# Designing a minibinder against an archaeal thiamine-phosphate synthase

The site on this target, an archaeal secondary thiamine-phosphate synthase enzyme, posed a mixed chemical problem. An exposed strand offered backbone hydrogen bonds, but its hydrophobic side chains lay among charged groups that are costly to bury without a partner.

Target sequence: MKLKIETSKRIELIDITQEAQEEVRISGIQEGICIISARHTTAGIIINENESGLKEDILNLLERLVPPGAGYKHDRIDNNADAHLKAVLLGTSETLPVVQGKLELGTWQSIFFAEMDGPRQRTVNLTILKIA

Starting 71-residue minibinder: DNEAEDDAIIYAQIESMSVRRIERNGESYWKATVRFKDGDVALGQGAPDATAEEVEARMMRFLRRQLRRQQ

Structure prediction before any mutation:
Amino acid sequence: MKLKIETSKRIELIDITQEAQEEVRISGIQEGICIISARHTTAGIIINENESGLKEDILNLLERLVPPGAGYKHDRIDNNADAHLKAVLLGTSETLPVVQGKLELGTWQSIFFAEMDGPRQRTVNLTILKIA
Amino acid sequence: DNEAEDDAIIYAQIESMSVRRIERNGESYWKATVRFKDGDVALGQGAPDATAEEVEARMMRFLRRQLRRQQ
């Protein structure tokens, strides 16, 4: 299935945990694997705590590591090299077990779509595979 | 016009729509979620000072843009 996301900021974290759990529930799969994949070179998927201070710290860390306009060669054509590099650091997919009909997430784990070059219209694929 | 036609096409494809205010750990925001009959889902967020009507209108604009990409 496809999750289509409208992002509203250049850089933001969007909690998609509820949507992913609902898809696992609808699938009826009790034991399996869920693959969560962003179809973009300037966005990522991460798993961490949904706490406002931590989300801000994550985004600030990415800005410090990959400041915009730092002489990147890709900026010669698109002026968004920092977004590509941030996505490289984050990764574009996550894989989680499905156990007893649920994503196996710890109490404090949330799944985020990480927008690095918004606002944009984005697509996330959720693929759920049954384990026999 | 084309917008009214687009809206009719969109509404025919919707299984459910939700616009909810989320309050979490001192944060507040709006979440708009549309489930389509084909199983796809659309998701958008709104600022806490927006109205539910404004959030829904933004979701409909998003869905119109998605429809136009398919045409």

Every structure and binding effect described here was computed, not measured.

Initially, the binder's third strand paired with the target backbone at Lys2, Lys4 and Glu6. Its second helix lay against target Glu6 and Gln121, while its other strands reached target Glu19, Glu23 and the region around Asn50. This design was the first lead, and each candidate was made from the lead of the moment.

## The paired strand and its flanks

The first candidate combined Arg35→His in the second strand with Arg58→Tyr and Phe62→His in the second helix. The arginines had formed salt bridges with target Glu23 and Glu6, respectively, and Phe62 had rested on target Lys4, Ile5, Glu6 and Gln121. With these mutations, predicted binding came out far weaker than for the current lead. No reliable bound arrangement emerged, so lost charge pairing and packing were only plausible causes.

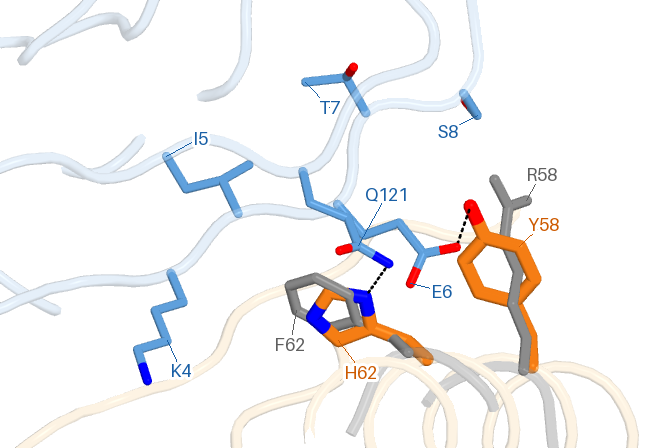
Binder Phe62→His and Arg58→Tyr near target Lys4, Glu6 and Gln121, with old side chains gray, new ones orange and target residues blue. Dashes in these pictures mark polar contacts in a single prediction; a bond that most other predictions lack is treated as absent in the text.

Arg24→Lys and Thr33→Val changed a first-strand residue lying against target Asn50 and a second-strand residue grazing target Glu19. In this variant, predicted recognition was about equal to that of the current lead, which stayed. Lys24 only brushed target Asp15, Asn50 and Ser110, and Val33 remained marginal, suggesting that little depended on these conservative swaps.

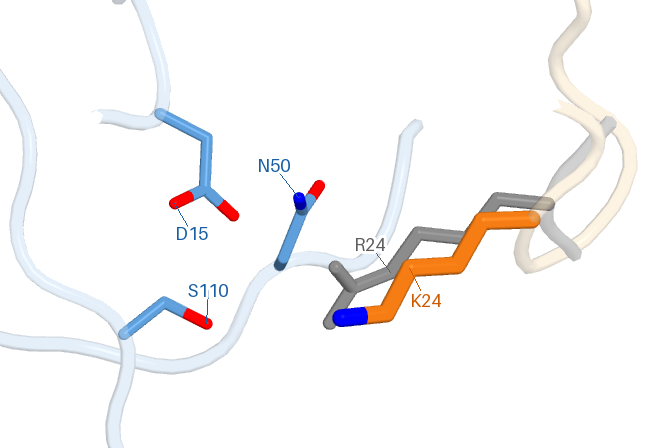
Binder Arg24→Lys beside target Asp15, Asn50 and Ser110.

Leu43→Tyr and Gln45→Trp put aromatic rings on the third strand. Leu43 had paired with the target backbone at Lys4 and Glu6 and touched Ile5 and Glu19, while binder Gln45 had met target Ile14. The bottom line was much poorer predicted binding. Both rings found contacts, but Tyr43 lost the backbone bond to target Glu6, and binder Lys31 lost its bond to target Asp15. The added bulk probably shifted the binder.

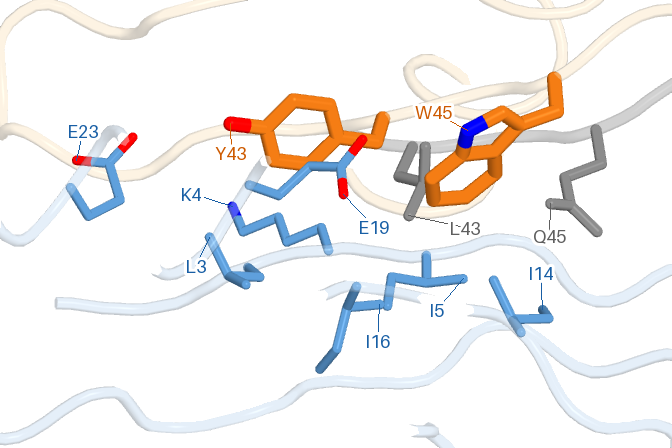
Binder Leu43→Tyr and Gln45→Trp among target Leu3, Ile5, Ile14 and Glu19.

Asn25→Gly altered a loop residue skimming target Asn50, and Arg69→Gln replaced a helix residue that had leaned on and hydrogen-bonded to target Gln121. With this pair, modelled binding came out stronger, and the candidate became the current lead. Gly25 bonded through its backbone to target Ser52, Gln69 kept the bond to target Gln121, and binder Arg24 gained one to target Ser110. Glycine's flexibility may have let the loop settle, though neither mutation was tested alone.

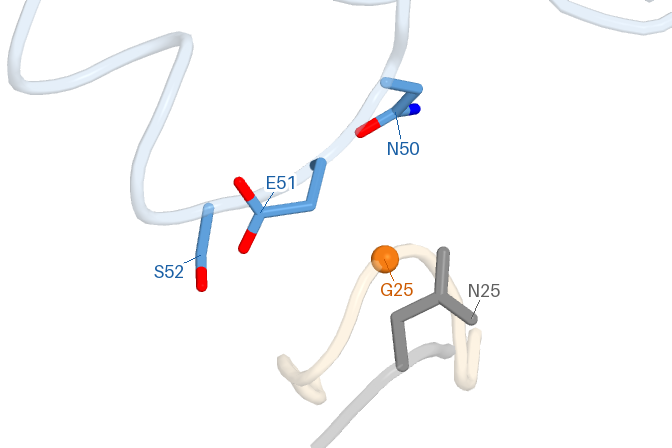
Binder Asn25→Gly beside target Asn50, Glu51 and Ser52.

Next came Val41→Thr, Arg65→Phe and Gln66→His. Val41, on the paired strand, had covered target Met1 and Leu3. In the helix, Arg65 had paired with target Glu6, and Gln66 had bonded to target Gln121. Predicted recognition was far poorer than in the current lead. Thr41 kept the strand pairing but lost target Met1, while Phe65 and His66 merely rested on target Gln121 and Lys4. Lost polar bonds and reduced hydrophobic cover could both have mattered.

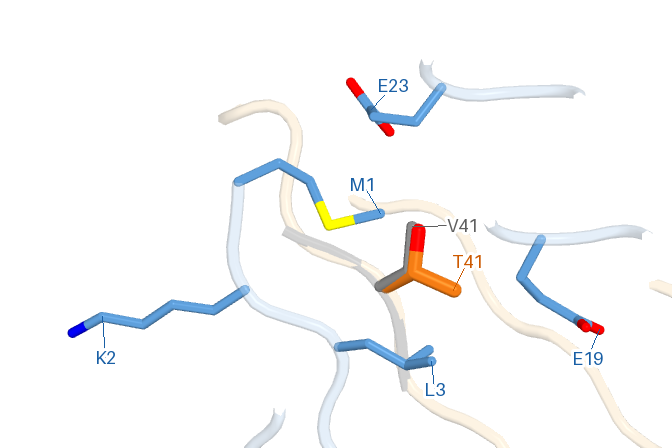
Binder Val41→Thr near target Met1, Lys2 and Leu3.

Ile22→Ser changed a first-strand residue with no lasting target contact, and Val41→Ile enlarged the side chain over target Met1 and Leu3. The net prediction was poorer binding. Ile41 kept its contacts and added target Glu23, so the interface did not explain the decline. Serine may have weakened the binder's own fold.

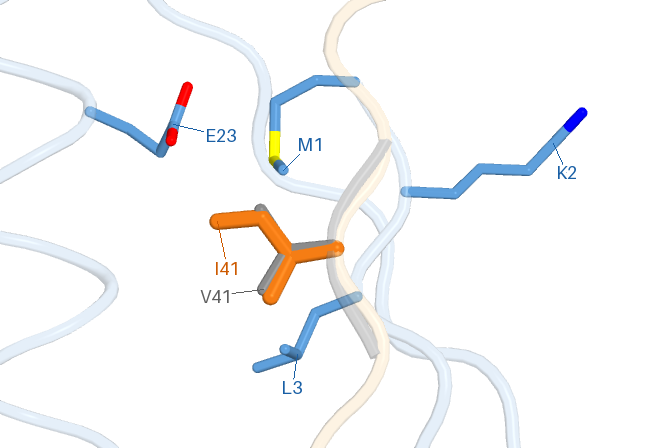
Binder Val41→Ile with target Met1, Leu3 and Glu23.

Glu27→Trp replaced a second-strand residue that had touched target Ser52 and paired with target Lys55. Alongside it, Phe62→Tyr added a hydroxyl to the ring over the target strand. With both, computed binding came out far weaker than for the current lead. The binder could not be placed with confidence, leaving the lost salt bridge, tryptophan's bulk and a buried hydroxyl all as possible causes.

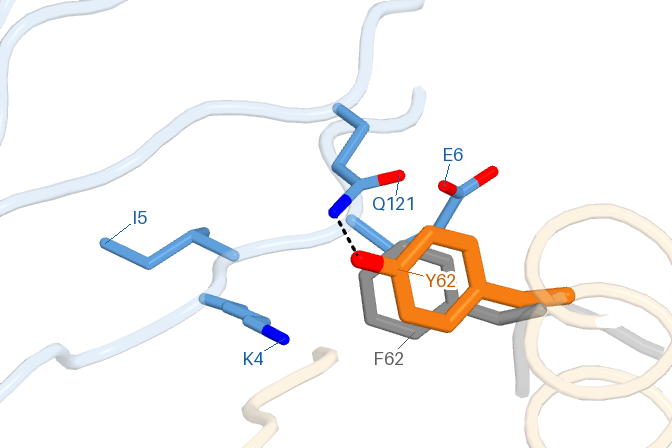
Binder Phe62→Tyr with target Lys4, Ile5, Glu6 and Gln121.

## The middle of the third strand

Gly44→Leu added a side chain where the binder had scarcely reached target Glu6. In this variant, predicted recognition improved, making it the current lead. Leu44 lay against target Glu6, probably filling space beside the nonpolar stem that even a charged residue offers.

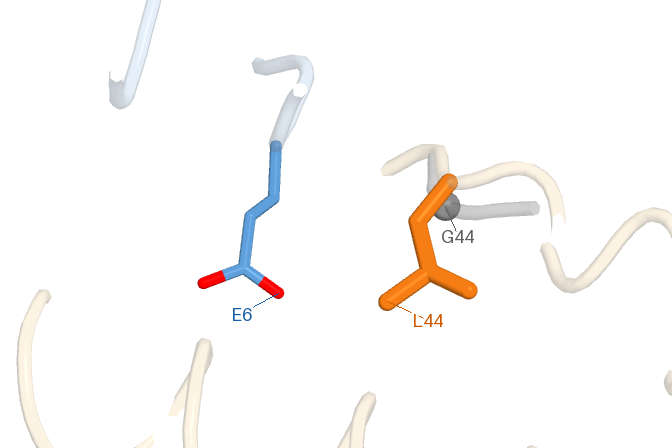
Binder Gly44→Leu beside target Glu6.

Arg24→Leu, Leu43→Lys and Arg58→Lys came together. In the current lead, the arginines had formed salt bridges with target Asp15 and Glu6, and Leu43 had sat against target Leu3, Ile5 and Glu19. The bottom line was poorer predicted binding. Both bridges disappeared, and although Lys43 paired with target Glu19 and bonded to Asp15, binder Lys31 lost contacts with those same residues. The new lysine seemed to compete for partners already engaged.

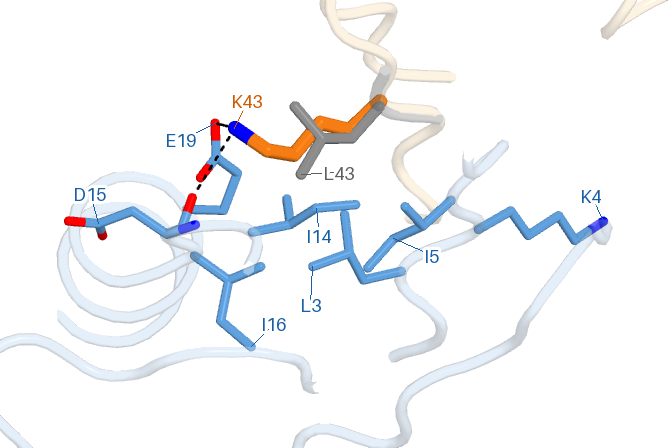
Binder Leu43→Lys among target Ile5, Asp15, Ile16 and Glu19.

Ala42→Ser added a hydroxyl to a residue in faint contact with target Lys4. With it, predicted binding came out about equal to the current lead, which was retained. Ser42 touched that lysine just as faintly, apparently finding no new partner.

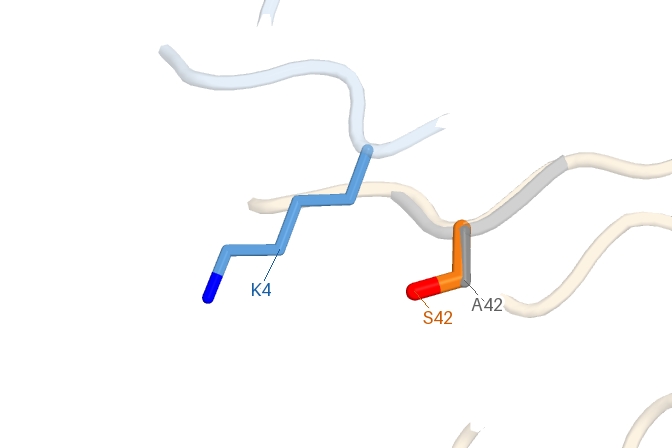
Binder Ala42→Ser beside target Lys4.

Another candidate carried Arg24→Lys, Leu43→Met and Arg65→Ser. Arg24 had engaged target Asp15, Asn50 and Ser110, Leu43 had covered target Leu3, Ile5 and Glu19, and Arg65 had paired with target Glu6. Modelled recognition improved over the current lead, and all three mutations were carried forward. Lys24 held target Asp15 and Asn50, Met43 preserved leucine's contacts, Ser65 bonded to target Gln121, and binder Arg35 gained contact with target Ile26. The new bond or methionine's adaptable shape may have helped, but the credit could not be divided.

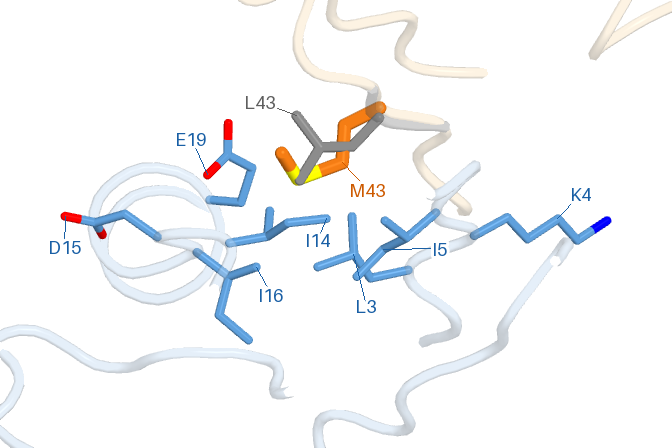
Binder Leu43→Met among target Leu3, Ile5 and Glu19.

## The second strand

Glu27→Asp shortened the acid that had met target Ser52 and Lys55. Predicted binding was essentially unaffected, and the current lead stood. Asp27 kept both the packing and the salt bridge, suggesting that either length could deliver the charge.

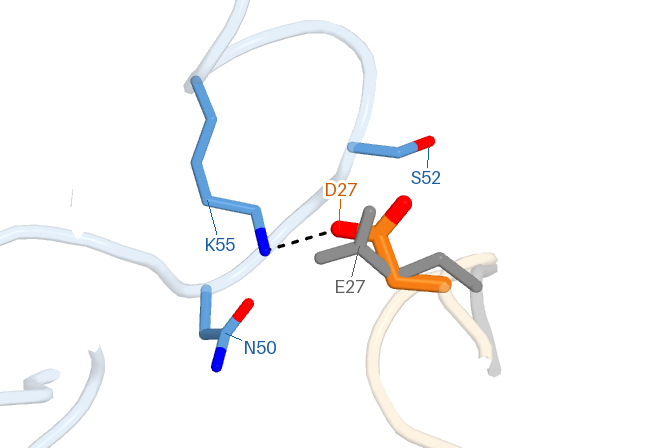
Binder Glu27→Asp near target Asn50, Ser52 and Lys55.

Ser28→Ala changed a residue without a regular target partner, and Thr33→Val revisited the fringe of target Glu19. With these, computed binding came out about level with the current lead, and neither was kept. Neither gained a contact, consistent with peripheral roles.

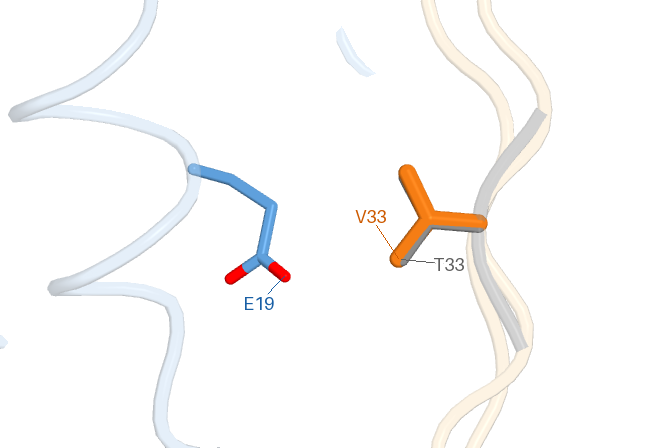
Binder Thr33→Val beside target Glu19.

## The two faces of the target strand

Phe62→Lys replaced the helix ring spanning target Lys4, Ile5, Glu6 and Gln121. In this variant, predicted recognition was far poorer than in the current lead. Lys62 formed a salt bridge with target Glu6 but abandoned the other partners, while binder Arg58 lost its own bridge and Ser65 its hydrogen bond. This single mutation suggested that a charge pair could not substitute for the ring's broad packing.

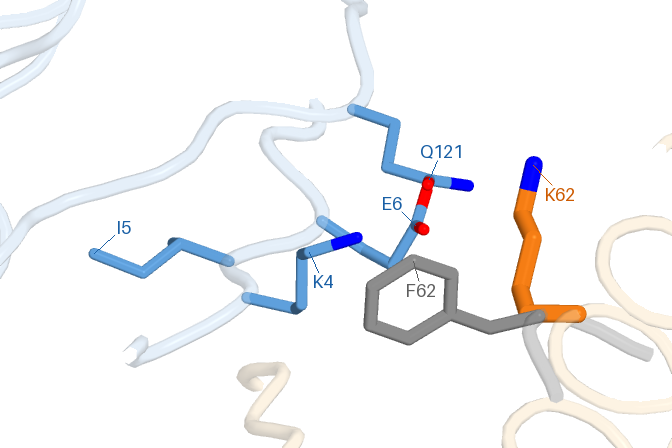
Binder Phe62→Lys with target Lys4, Ile5, Glu6 and Gln121.

Gly25→Ser, Met43→Gln and Arg58→Ala altered, respectively, the loop bonded to target Ser52, the side chain over target Leu3 and Ile5, and the partner of target Glu6. The overall prediction was much poorer binding. Ser25 still bonded to target Ser52 and Gln43 retained methionine's contacts, but Ala58 lost touch with the target, and binder Lys24 lost its bridge to target Asp15. Missing charge pairs and an amide against hydrophobic residues were both plausible costs.

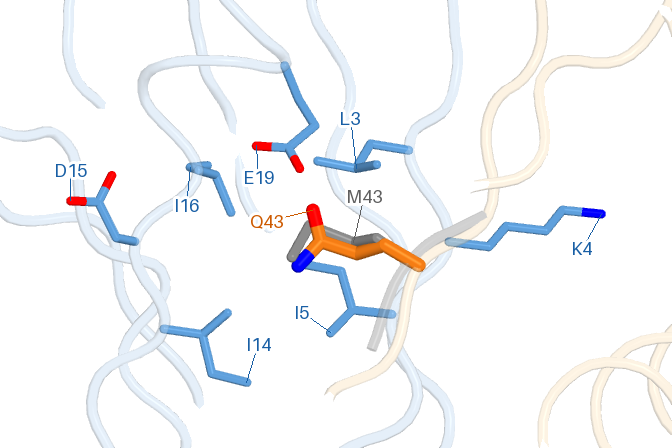
Binder Met43→Gln among target Leu3, Ile5 and Glu19.

Met43→Leu and Gln45→Asp changed the residue over target Leu3, Ile5 and Glu19 and its neighbor on target Ile14. With this pair, predicted binding came out about equal to the current lead, which stayed. Leu43 kept the strand pairing and met target Ile5, Ile16 and Glu19, while Asp45 made only glancing contact. Binder Arg20 replaced Lys31 in the salt bridge to target Glu19, perhaps balancing the losses.

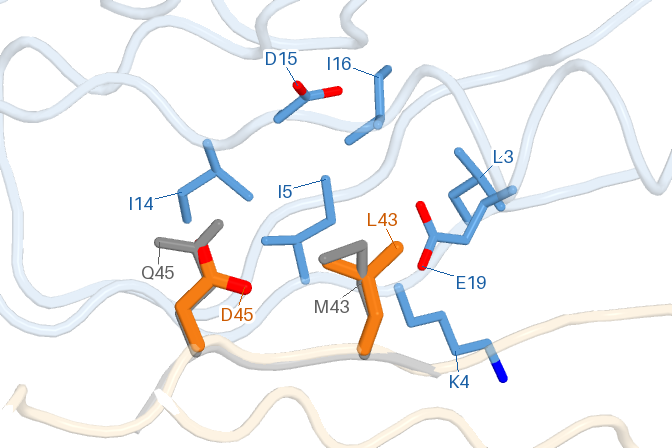
Binder Met43→Leu and Gln45→Asp near target Ile5, Ile14, Ile16 and Glu19.

## The whole interface

The best design carried Arg24→Lys, Asn25→Gly, Leu43→Met, Gly44→Leu, Arg65→Ser and Arg69→Gln. It was predicted to bind far better than the start, with a confidently modelled interface.

Final sequence: DNEAEDDAIIYAQIESMSVRRIEKGGESYWKATVRFKDGDVAMLQGAPDATAEEVEARMMRFLRSQLRQQQ

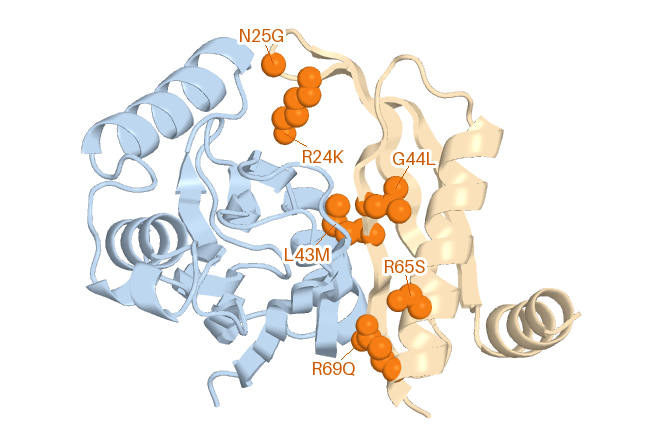
The final complex, with the target pale blue, the binder pale orange and side chains that differ from the start as orange spheres.

The predictions favored a binder strand paired with target Lys2, Lys4 and Glu6 and bearing nonpolar side chains: valine at 41, methionine or leucine at 43, and leucine at 44. They also favored phenylalanine at binder position 62. Single mutations supported Leu44 and Phe62 most directly.

Around that core, the favored binder set Lys24, Lys31, Arg35 and Arg58 against target Asp15, Glu19, Glu23 and Glu6, respectively. It also placed an acid at 27 against target Lys55, glycine at 25 beside target Ser52, and neutral hydrogen-bonding residues at 65, 66 and 69 around target Gln121.

The predictions argued against lysine at binder position 62. Less certainly, because the mutations came in groups, they disfavored histidine or tyrosine there, polar residues at 41 or 43, large rings at 43 and 45, and removal of the charges at 27, 35 and 58.